Minibinder substitutions against a bacterial FlgD/Vpr Ig-like domain-containing protein

The target is a bacterial FlgD/Vpr Ig-like domain-containing protein.

Target sequence: MLTIDEDVLPEDFALHQNYPNPFNPTTQIQYDLPEDQFVNIVIYDVMGRNIRNLMNVNQTAGYHVIRWDARNDMGEGVAAGMYIYTIQAGEFNASKKMVLLK

Starting binder sequence: SPYDYDPSFASPEEFIRKGRKLLADNRRLLANGGASAFIRRMMREFFDELEQFLDEFDAKVRRARQ

None of these binders has been made or tested, so all structures and binding effects described here are predictions.

Trial 1. K to Y at position 18, in the binder's first helix, reduces predicted binding. Binder K18 lies against target L101 and K102 and hydrogen-bonds to the backbone of K102. A rigid aromatic ring may be unable to reproduce the reach of the flexible lysine, but the variant cannot be placed reliably on the target, so its contacts are unknown. The starting design remains the current lead.

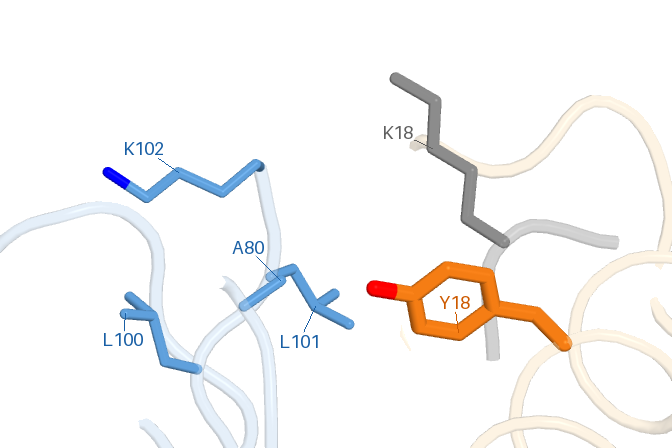
K to Y at position 18, with the old side chain in gray, the new one in orange, and target A80, L100, L101 and K102 in blue. Each close-up shows one of several predicted models, with close polar atoms joined by dashes; the description keeps to bonds found in a majority of the models.

Trial 2. D to A at position 4, in the binder's N-terminal loop, is computed to be favorable. Both residues make the same backbone-to-backbone hydrogen bond with target N21, so the contacts do not explain the gain. One possibility is that alanine better suits the loop shape that this bond requires. The A4 variant becomes the current lead.

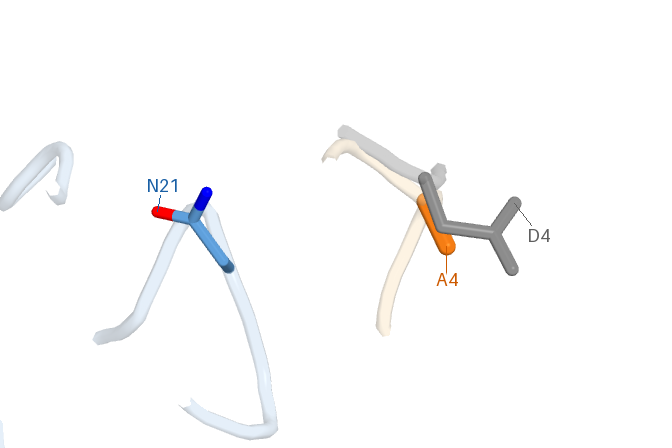
D to A at position 4, with target N21.

Trial 3. With F to L at position 46, in the second helix, the design is expected to be a weaker binder. Binder F46 touches target M82, K97 and V99, and leucine no longer reaches V99. Elsewhere, binder K18 loses its contact and hydrogen bond with target K102, and binder F9 leaves target N24. New contacts from binder F9, N26 and L29, to target K102, M82 and V46 respectively, apparently do not compensate.

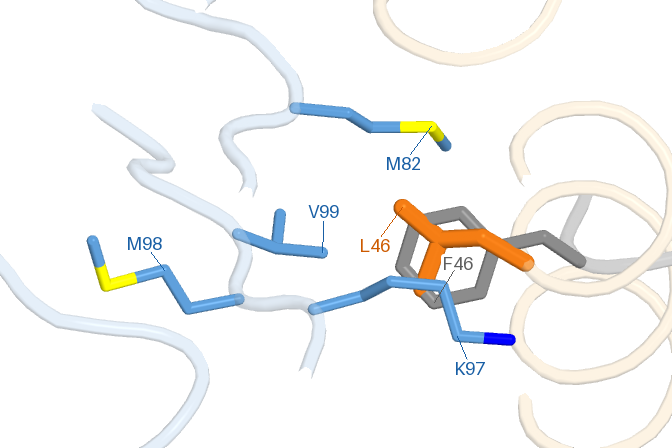
F to L at position 46, with target M82, K97, M98 and V99.

Trial 4. L to G at position 50, in the second helix, greatly reduces predicted binding. Binder L50 rests on the hydrophobic side chains of target M82 and V99, whereas the glycine variant has no dependable bound model. Removing the side chain probably leaves a gap over this nonpolar patch.

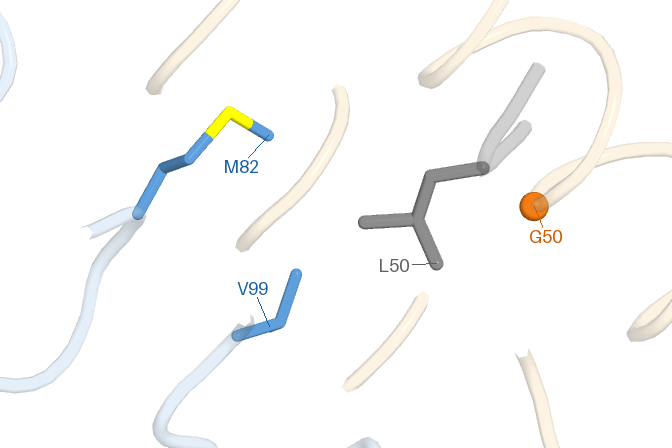
L to G at position 50, with target M82 and V99.

Trial 5. Y to I at position 3, in the N-terminal loop, is computed to be highly unfavorable. In the current lead, binder Y3 lies against target N21 and P22. With isoleucine, the binder's placement becomes uncertain. Aromatic rings often stack well on proline, and a branched aliphatic side chain may be a poor substitute for that flat face.

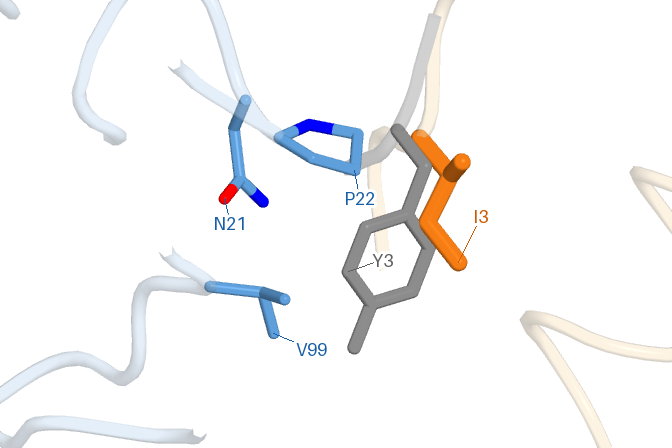
Y to I at position 3, with target N21, P22 and V99.

Trial 6. Y to T at position 3 is expected to give a much weaker binder. No reliable complex emerges to show what replaces the packing on target N21 and P22. Threonine offers a hydroxyl and isoleucine offers hydrophobicity, yet neither stands in for tyrosine, which suggests that the size and shape of the ring matter.

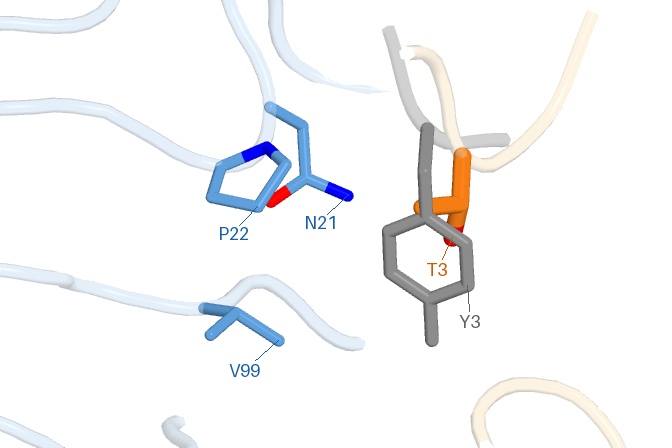
Y to T at position 3, with target N21, P22 and V99.

Trial 7. K to Y at position 18, now in the design carrying A4, sharply reduces predicted binding. The lysine here touches target K102 and hydrogen-bonds to its backbone, while the tyrosine variant again has no trustworthy placement. The loss in both backgrounds supports a role for a long, flexible hydrogen-bond donor at this end of the target chain.

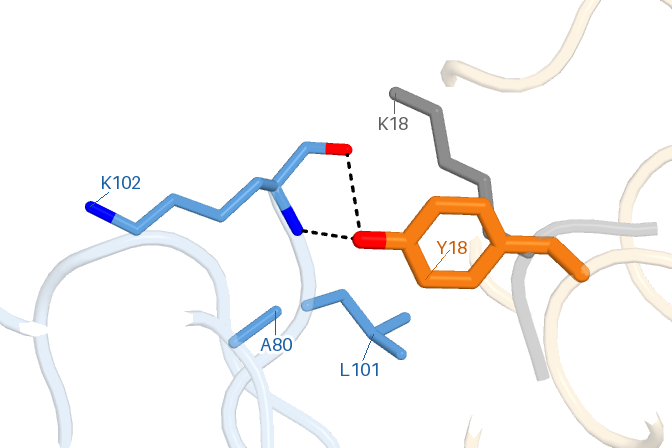
K to Y at position 18, with target A80, L101 and K102.

Trial 8. L to F at position 50 greatly improves predicted binding. Phenylalanine keeps the contacts with target M82 and V99 and also reaches target P22, so the larger ring probably fills the nonpolar patch more completely. This fits the order of glycine, leucine and phenylalanine from least to most favorable.  Elsewhere, binder L23 meets target M82, and binder N26 hydrogen-bonds to that residue's backbone. Binder F9 shifts from target N24 to K102, against which binder K18 no longer packs. The current lead now carries A4 and F50.

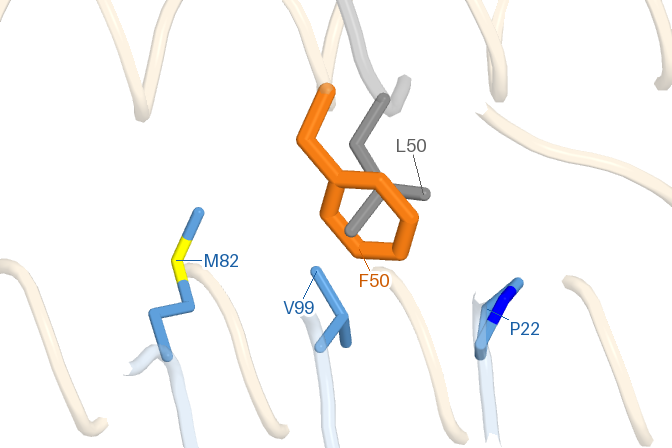
L to F at position 50, with target P22, M82 and V99.

Trial 9. G to S at position 33, in the loop between the helices, leaves predicted binding essentially unchanged. Glycine only grazes target M47, while serine sits against it. The added contact from so small and polar a side chain seems to be worth little, and the current lead keeps G33.

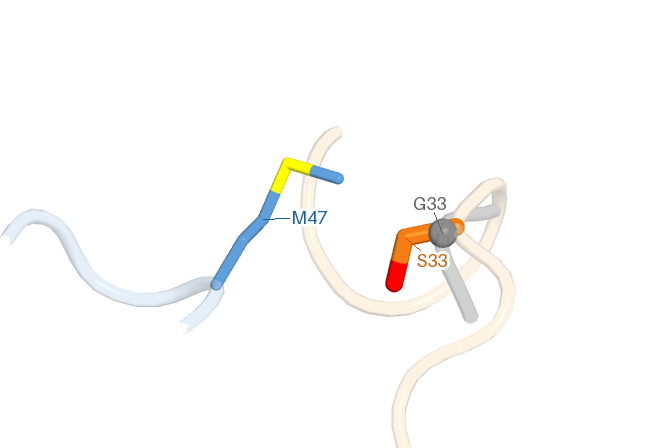
G to S at position 33, with target M47.

Trial 10. A to E at position 4 is computed to be about neutral. The main-chain hydrogen bond with target N21 persists, and glutamate adds no contact. Since an acidic residue is tolerated here, removal of negative charge alone is unlikely to explain the gain in trial 2. Binder A4 stays.

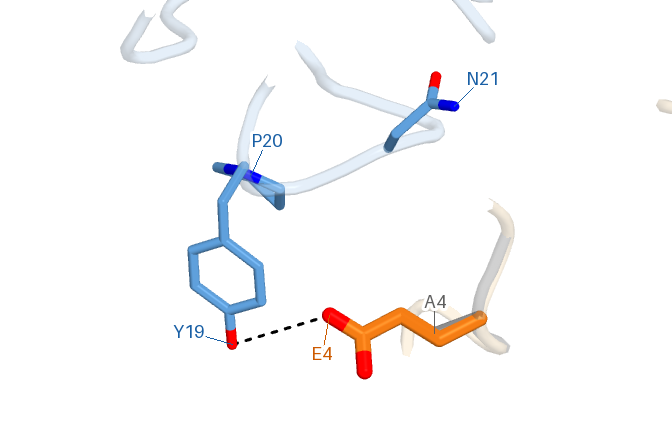
A to E at position 4, with target Y19, P20 and N21.

Trial 11. After L to I at position 30, in the first helix, predicted binding is about the same. Leucine brushes target V46 and M47, whereas isoleucine settles more closely on V46 alone. These equally sized hydrophobic residues appear interchangeable here, and the substitution is not carried forward.

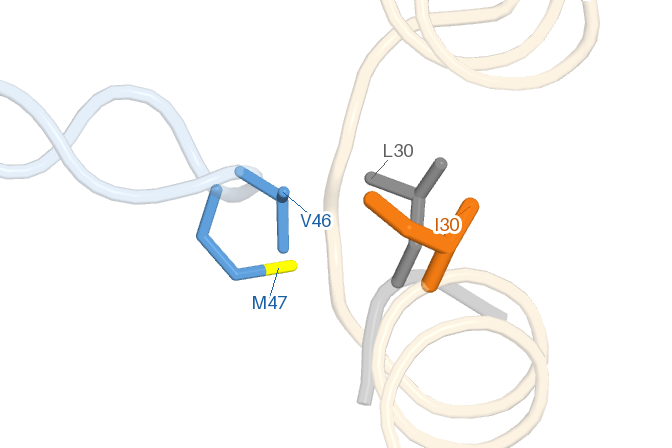
L to I at position 30, with target V46 and M47.

Trial 12. E to Y at position 49, in the second helix, is expected to make a weaker binder. Binder E49 forms a salt bridge with target K97, while tyrosine finds no consistent partner on the target. Loss of the charge pair is the likely cause, since a neutral ring cannot complement the lysine as a carboxylate does.

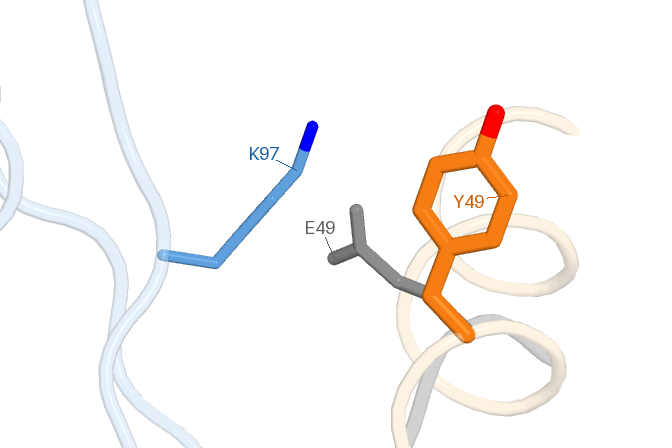
E to Y at position 49, with target K97.

Trial 13. G to D at position 19, in the first helix, is computed to be strongly unfavorable. Glycine has only glancing contact with target L101, whereas aspartate presses against it, and binder F9 loses its contact with target K102. The closer fit probably carries a cost, because it crowds a charged group against a hydrophobic side chain that cannot replace the water it sheds.

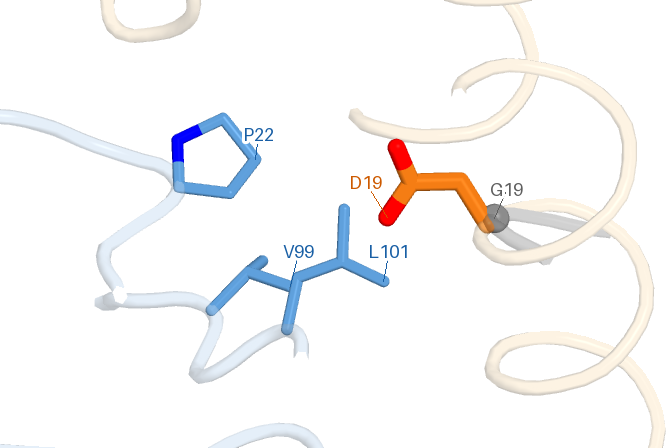
G to D at position 19, with target P22, V99 and L101.

Trial 14. A to Q at position 4 makes no appreciable difference to predicted binding. Glutamine preserves the backbone pairing with target N21, adds a further hydrogen bond to that residue's backbone and leans on target Y19. The cost of ordering and desolvating a flexible polar side chain may offset these additions. The current lead retains A4.

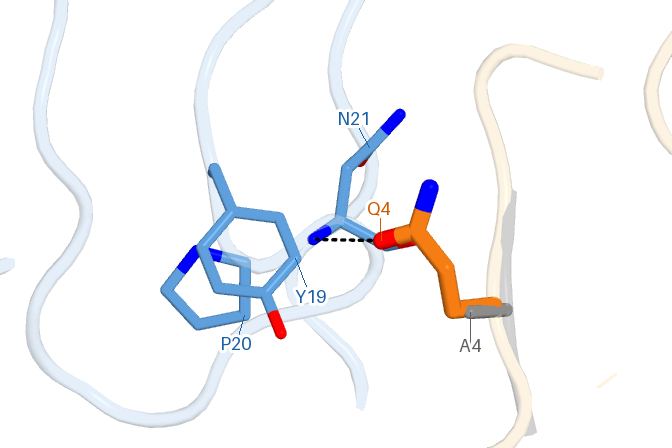
A to Q at position 4, with target Y19, P20 and N21.

Trial 15. With G to K at position 34, in the loop between the helices, the design is expected to bind about as well as the current lead. Both residues merely skim target M47, so the lysine probably extends into solvent. The substitution is not kept.

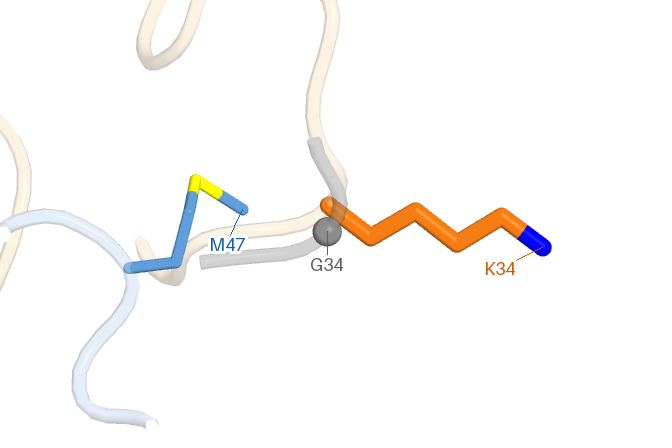
G to K at position 34, with target M47.

Trial 16. A to L at position 4 reduces predicted binding. Leucine retains the backbone hydrogen bond with target N21 and adds contact with target Y19. Binder F9 meanwhile leaves target K102 and gains P22, F23 and N24. A bulky hydrophobic residue may shift the binder's loop, but the contacts give no clear reason for the loss.

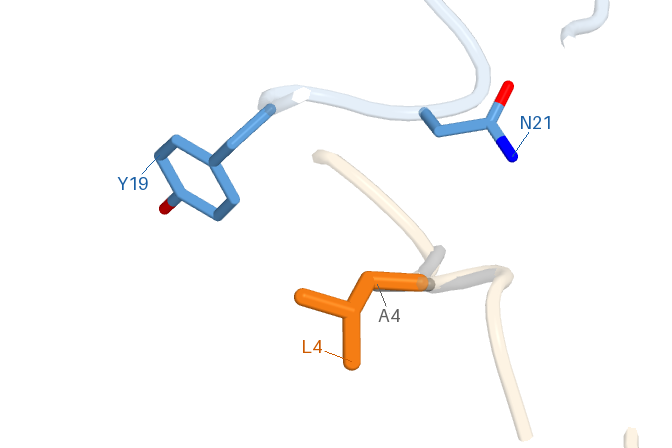
A to L at position 4, with target Y19 and N21.

Trial 17. F to G at position 46 improves predicted binding. In the current lead, F46 covers target M82, K97, M98 and V99, while glycine only just reaches M82 and K97. Binder K18 gains packing on target L101 and K102, as does binder N26 on target V46. Binder F9 loses target K102, and binder L22 and L23 lose target M82. Smaller is not simply better, since leucine is unfavorable in trial 3, although that design still has L50. With F50 one helical turn away, removing the neighboring ring may let the binder settle differently, but the contacts do not establish this. The G46 variant becomes the current lead.

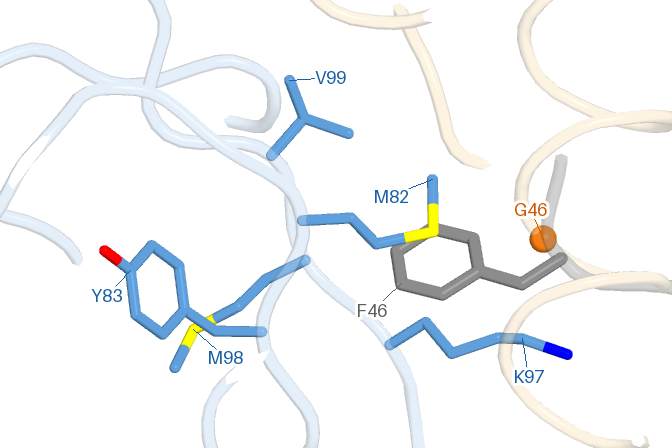
F to G at position 46, with target M82, Y83, K97, M98 and V99.

The best design overall combines D to A at position 4, L to F at position 50 and F to G at position 46. It is expected to be a much stronger binder than the starting design, and its interface is modelled with confidence.

Final binder sequence: SPYAYDPSFASPEEFIRKGRKLLADNRRLLANGGASAFIRRMMREGFDEFEQFLDEFDAKVRRARQ

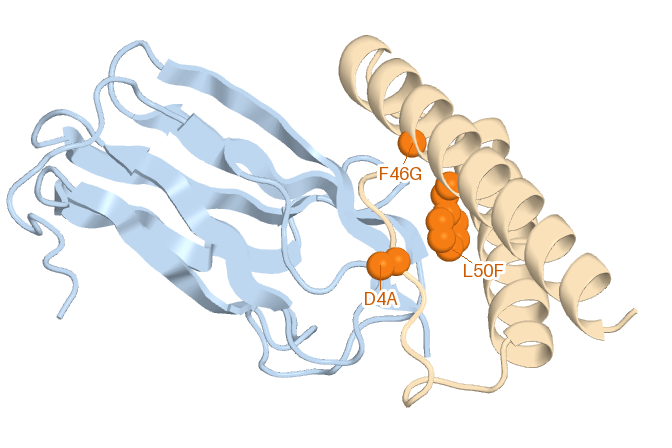
The whole final complex, with the target in pale blue, the binder in pale orange and the side chains that differ from the start as orange spheres.

Against this target, the predictions favor hydrophobic coverage of the surface formed by target P22, M82, V99 and L101. Aromatic residues do best at binder positions 3 and 50, with Y3 against target N21 and P22 and F50 spanning target P22 and V99. Binder F9, F15, L22, M43 and F47 also cover this surface in the final model, although no trial varies them. The favored polar features are a lysine at binder position 18 for the backbone of target K102 and a glutamate at binder position 49 for target K97.

At binder position 4, whose backbone pairs with target N21, alanine is sufficient, and glutamate or glutamine does about as well. Glycine is favored over phenylalanine at position 46, at least alongside F50. Positions 30, 33 and 34 tolerate the substitutions tried without benefiting from them. The predictions argue against removing the ring at position 3, removing the side chain at 50, or placing tyrosine at 18 or 49. They also disfavor aspartate at 19, aspartate or leucine at 4, and leucine at 46 alongside L50.